Target, a DUF2442 domain-containing protein from Geobacteraceae: MYWDVISATVTNHLEFSVTFADGLSGRVKLLPTHLHGVFAPLGDPDMFNRLQVSDGFVSWPGNIDLAPDAMYEAIRRDGEWLLD

Starting nanobody: QVQLQESGGGLVQAGGSLRLSCAASGQTSGIDYMGWFRQAPGKEREFVALINLGSGRTYYADSVQGRFTISRDNAETTVYLQMNSLKPEDTAVYYCAAIDLELINLDNPFQYWGQGTQVTVSS

Here is the predicted structure of the unmutated complex.
Amino acid sequence: MYWDVISATVTNHLEFSVTFADGLSGRVKLLPTHLHGVFAPLGDPDMFNRLQVSDGFVSWPGNIDLAPDAMYEAIRRDGEWLLD
Amino acid sequence: QVQLQESGGGLVQAGGSLRLSCAASGQTSGIDYMGWFRQAPGKEREFVALINLGSGRTYYADSVQGRFTISRDNAETTVYLQMNSLKPEDTAVYYCAAIDLELINLDNPFQYWGQGTQVTVSS
């Protein structure tokens, strides 16, 4: 899909940049309030820096991932995606 | 340095087909993706199709899905766009573009661009 992620790079703790197949790009930031449940381990920078792109979506070890279509729409609309 | 050269554009009647080619030359071993954008007069450049040169995975804009097919020849670092069931709305200059993932950034996700080839679809 054109909203598949093709590249993602950590830019700061809890922040990364992303590029989609159609060239849309933007910033994603996880606010500390998002670090609960399955996302709690991402508070550790060693875990967060293990960000990878798998089959069109971003993921971390432990089956932690973000929906690429929701990410795309937020970046298309707002230029960034802030997760709280 | 990478240079991209498009070919295959022309005039075709609605319902017809064209096949575009884009050959890459120079330091091509670092190219990870190649694809196509188009620009109609007075409009912004829009995404058409992309292929991962390593995996062969393809991506399409909704407006061309099912009518256009992107394919690759990795021996020549060349991609093709087979355009079927052409409509007047497909009339545009078609640009080849390429990504080196090591050079990607928010301002320039596609580092290399061709000069474009005109496709005109008459009704």

The site lay on the target's strands around Ile6, Ser7, Ser17, Thr19 and Ser25, and on loops bearing Tyr2, Asp4, Ala21 and Asp22. The nanobody, numbered sequentially rather than by an antibody scheme, met it with all three CDRs and part of the framework. Structures and binding outcomes alike were computed, and nothing was measured. Each candidate was compared with the parent, the best design up to that point.

## Candidate 1: Leu101Phe

Leu101Phe scored far below the parent. In the binder's CDR3, Leu101 only grazed target Ile6 and Ser7, and the mutant could not be placed reliably. A rigid aromatic ring may have been too bulky here.

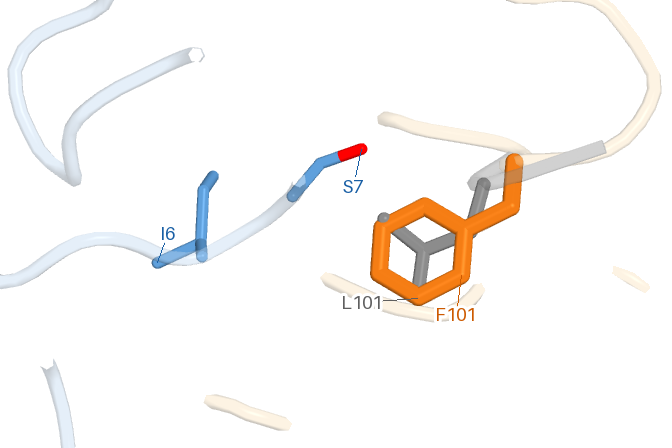
Leu101Phe overlaid on the parent's pose near Ile6 and Ser7, with the old side chain gray, the new one orange and target residues blue. These views use one predicted model apiece and draw its polar contacts as dashes; the text follows the consensus of the predictions, so the two can differ.

## Candidate 2: Leu50Arg + Leu106Ser

Predicted affinity fell sharply with Leu50Arg + Leu106Ser. Leu50 in CDR2 had rested on target Ala21, and Leu106 in CDR3 on Ser17, Ser25 and Gly26. No dependable pose remained. Either a charge against alanine or the shortening at 106 could have been responsible.

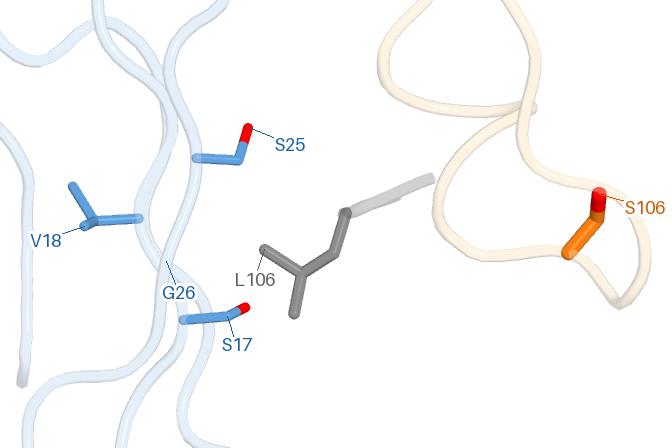
Leu106Ser overlaid on the parent's pose near target Ser17, Val18, Ser25 and Gly26.

## Candidate 3: Leu101Ile

Leu101Ile was predicted to impair binding. Isoleucine kept the size and hydrophobicity of the leucine beside target Ile6 and Ser7, yet the pose became uncertain. Branching closer to the backbone may have disturbed CDR3.

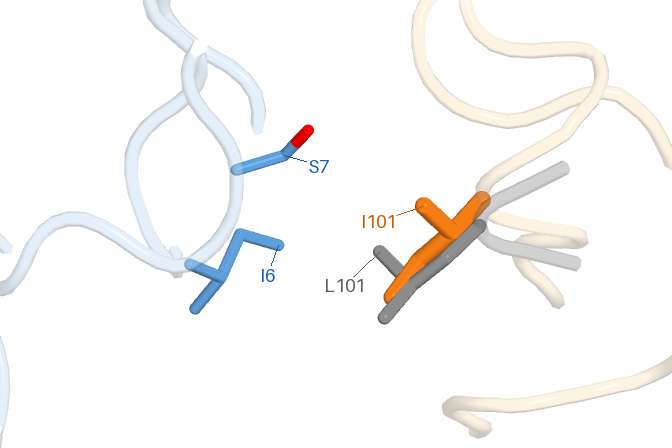
Leu101Ile near target Ile6 and Ser7.

## Candidate 4: Leu101Ser

Leu101Ser was predicted to bind much worse, and gave no reliable pose. Larger, differently branched and small polar replacements had now all lost ground. Since leucine made so little contact with the target, its shape perhaps mattered for supporting the loop.

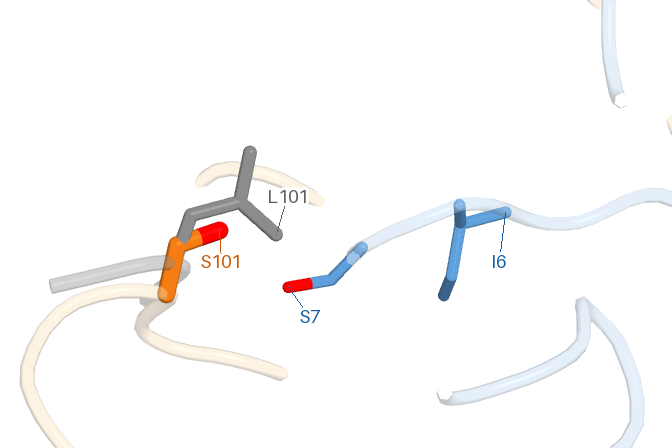
Leu101Ser near target Ile6 and Ser7.

## Candidate 5: Phe110His

With Phe110His, predicted affinity dropped steeply. This CDR3 phenylalanine had only brushed target Ala21, Asp22 and Gly23, and the mutant's placement was unresolved. Such light contacts hardly explain the loss, though a smaller, more polar ring might pack less well within the nanobody.

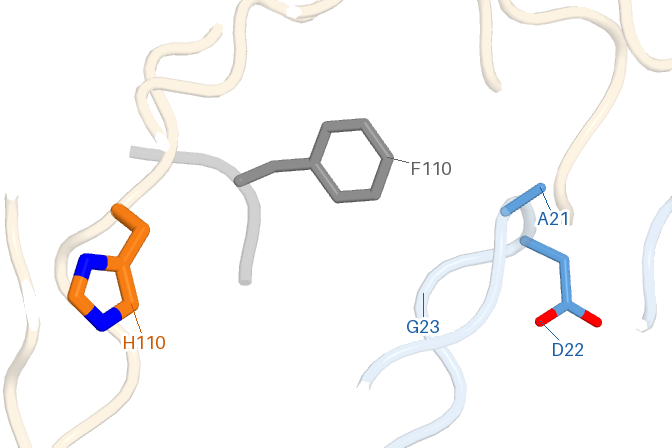
Phe110His overlaid on the parent's pose near target Ala21, Asp22 and Gly23.

## Candidate 6: Tyr33Phe

Tyr33Phe scored below the parent. Tyr33 in CDR1 lay against target Ile6, a contact phenylalanine should also be able to make, but the pose was no longer certain. The hydroxyl apparently mattered in a way the contacts did not reveal.

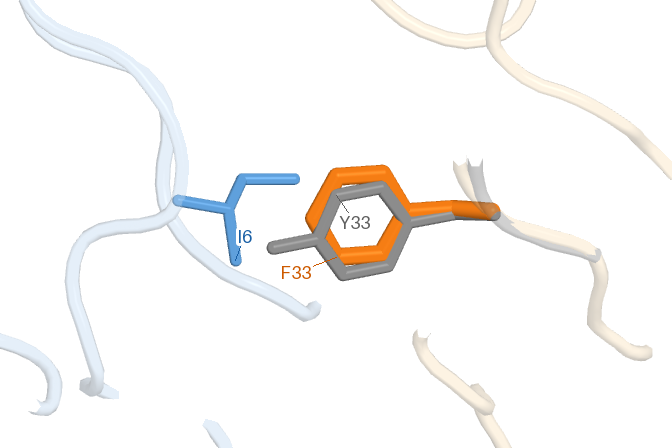
Tyr33Phe overlaid on the parent's pose near target Ile6.

## Candidate 7: Arg57Val

Arg57Val was predicted to diminish binding. Arg57 in CDR2 had formed a salt bridge with target Asp4. Short, uncharged valine cannot do so, which may explain why no clear pose emerged.

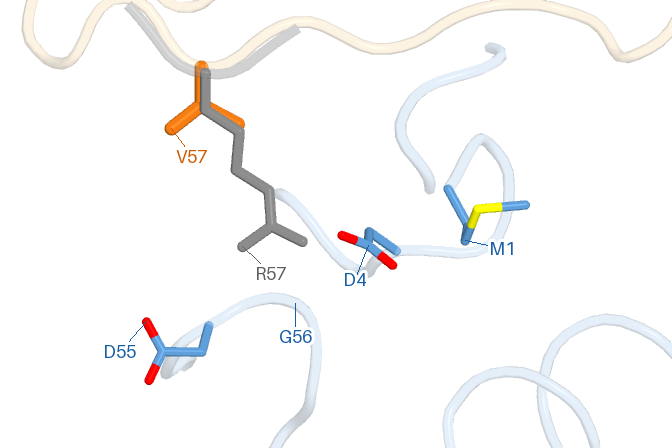
Arg57Val near target Met1, Asp4, Asp55 and Gly56.

## Candidate 8: Ile104Val

Predicted affinity fell markedly with Ile104Val. In CDR3, Ile104 had packed against target Ser7 and Thr19, whereas the mutant had no trustworthy pose. Valine is only one carbon smaller, suggesting that isoleucine's full reach was important.

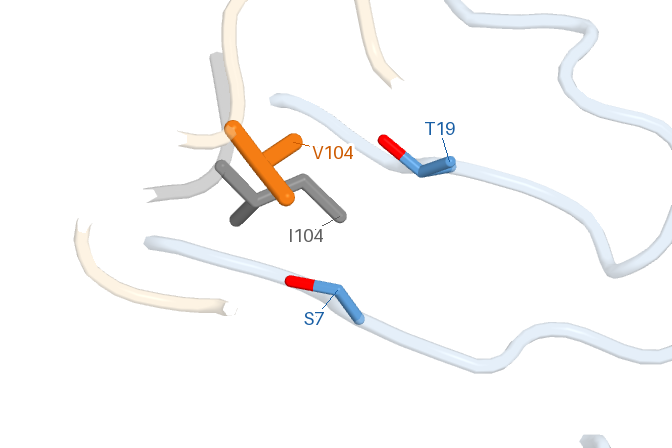
Ile104Val near target Ser7 and Thr19.

## Candidate 9: Arg57Phe

Arg57Phe was predicted to bind worse, and its pose was doubtful. Phenylalanine offered more bulk than valine but likewise could not pair with target Asp4, pointing to charge as the missing property.

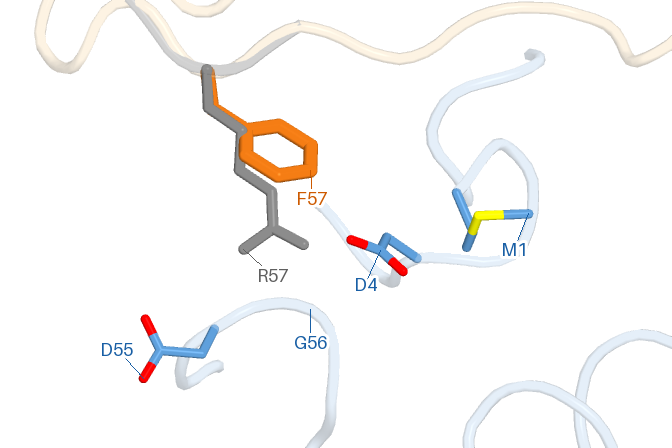
Arg57Phe overlaid on the parent's pose near target Met1, Asp4, Asp55 and Gly56.

## Candidate 10: Tyr33Arg + Arg57Leu

Tyr33Arg + Arg57Leu scored well below the parent. The pair replaced the ring on target Ile6 with a charged chain and removed the salt-bridge partner of Asp4. No convincing pose was found, and the two effects could not be separated.

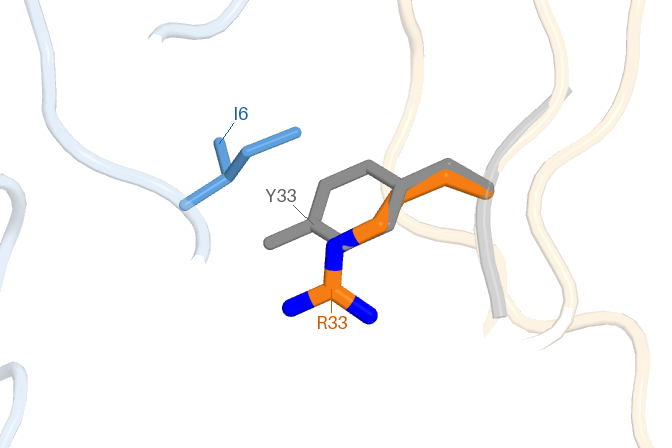
Tyr33Arg overlaid on the parent's pose near target Ile6.

## Candidate 11: Tyr59Gly

Tyr59Gly was predicted to impair binding severely. The CDR2 tyrosine had covered target Asp4 and Ala21. Glycine removes that surface and loosens the backbone, and either effect could account for the lack of a settled pose.

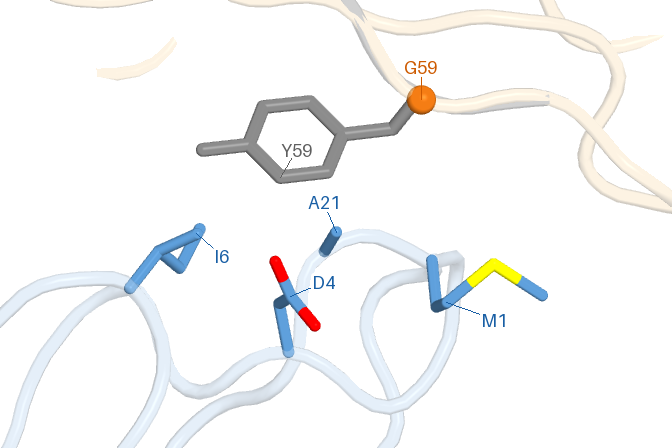
Tyr59Gly overlaid on the parent's pose near target Met1, Asp4, Ile6 and Ala21.

## Candidate 12: Leu106His

Leu106His was predicted to improve binding and became the parent. Leucine had simply rested on target Ser17, Ser25 and Gly26. Histidine packed against Ser7, Ala8, Ser17 and Val18, hydrogen-bonded to Thr9 and Thr19, and made a backbone hydrogen bond with Ser25. A flat ring that both donates and accepts hydrogen bonds probably suited these hydroxyl-rich strands, outweighing the loss of binder Ile104's contact with Thr19.

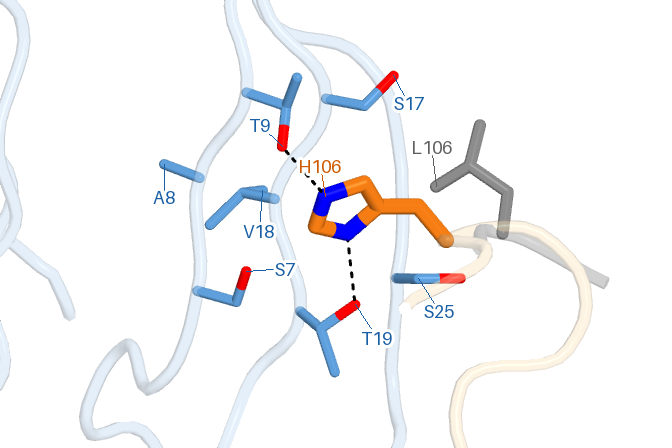
Leu106His among target Ser7, Ala8, Thr9, Ser17, Val18, Thr19 and Ser25.

## Candidate 13: Gly30Ser + His106Glu

Gly30Ser + His106Glu scored far below the new parent, without a reliable pose. Gly30 in CDR1 had no lasting target contact, while His106 both packed and hydrogen-bonded to the strands. Exchanging that ring for a carboxylate was the likelier cause, although an effect of serine on CDR1 could not be excluded.

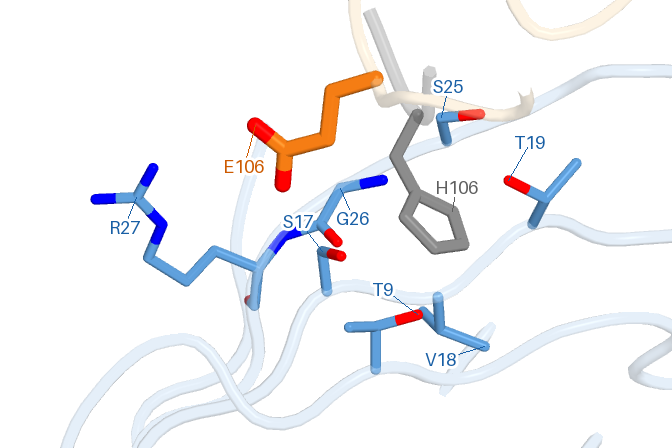
His106Glu near target Thr9, Ser17, Thr19, Ser25 and Arg27.

## Candidate 14: Asp107His

Asp107His left predicted affinity essentially unchanged and was not retained. Neither side chain at this CDR3 position engaged the target consistently, which fitted the neutral result.

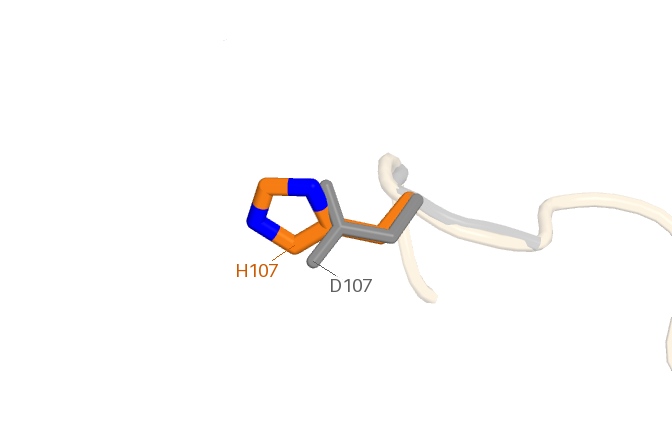
Asp107His, with no target residue close enough to draw.

## Candidate 15: Arg57Lys

Arg57Lys was predicted to boost binding and was carried forward. In the His106 parent, Arg57 paired with target Asp55 rather than Asp4, and lysine restored the bridge to Asp4. Unlike valine or phenylalanine, it kept the positive charge, and its shorter reach may have fitted Asp4 better.

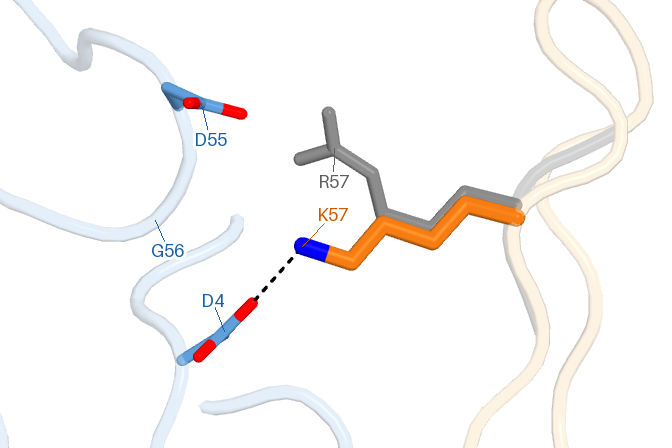
Arg57Lys near target Asp4, Asp55 and Gly56.

## Candidate 16: Asn52Asp + Leu103Asn

Predicted affinity rose with Asn52Asp + Leu103Asn, and both were kept. Neither position 52 in CDR2 nor 103 in CDR3 touched the target steadily, before or after. The contacts therefore did not explain the gain, and neither mutation could be credited alone.

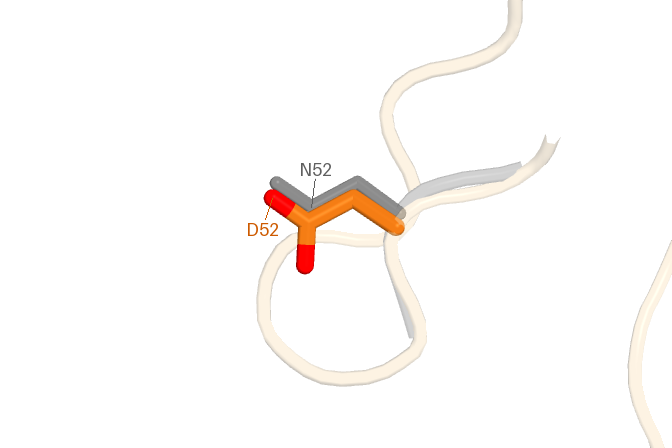
Asn52Asp, with no target residue close enough to draw.

## The final design

The best design carried Asn52Asp + Arg57Lys + Leu103Asn + Leu106His. It was predicted to bind far better than the starting nanobody, with a confidently modelled interface.

Final sequence: QVQLQESGGGLVQAGGSLRLSCAASGQTSGIDYMGWFRQAPGKEREFVALIDLGSGKTYYADSVQGRFTISRDNAETTVYLQMNSLKPEDTAVYYCAAIDLENINHDNPFQYWGQGTQVTVSS

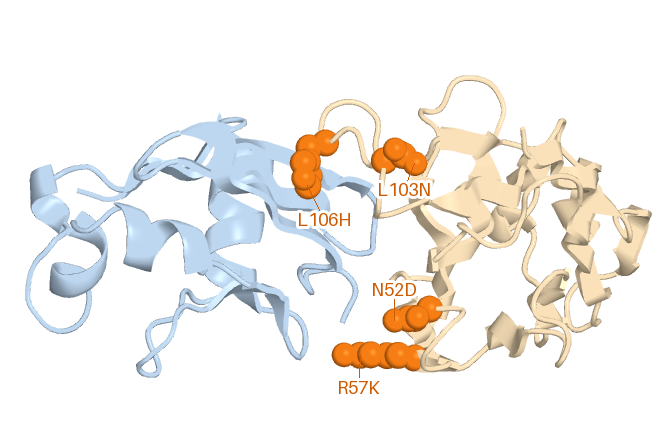
The final complex, with the target pale blue, the binder pale orange and side chains differing from the start as orange spheres.

The predictions favored a binder with histidine at 106, packing on the target's strands and hydrogen-bonding to Thr9, Thr19 and Ser25, and a positive charge at 57, preferably lysine, facing Asp4. Around these, binder Tyr33 covered Ile6, Tyr59 covered Asp4 and Ala21, and Leu50 rested on Ala21. Ile104 and Pro109 both lay against Thr19 in the final model, while framework Phe47 and Asp62 met Asp22 and Tyr2, respectively.

The models also favored keeping Leu101 and Phe110 despite their marginal contacts, and accepted the polar pair Asp52 and Asn103 away from the contact surface. They disfavored uncharged hydrophobic residues at 57, removal of the ring at 59 and even conservative substitutions at 33, 101 and 104.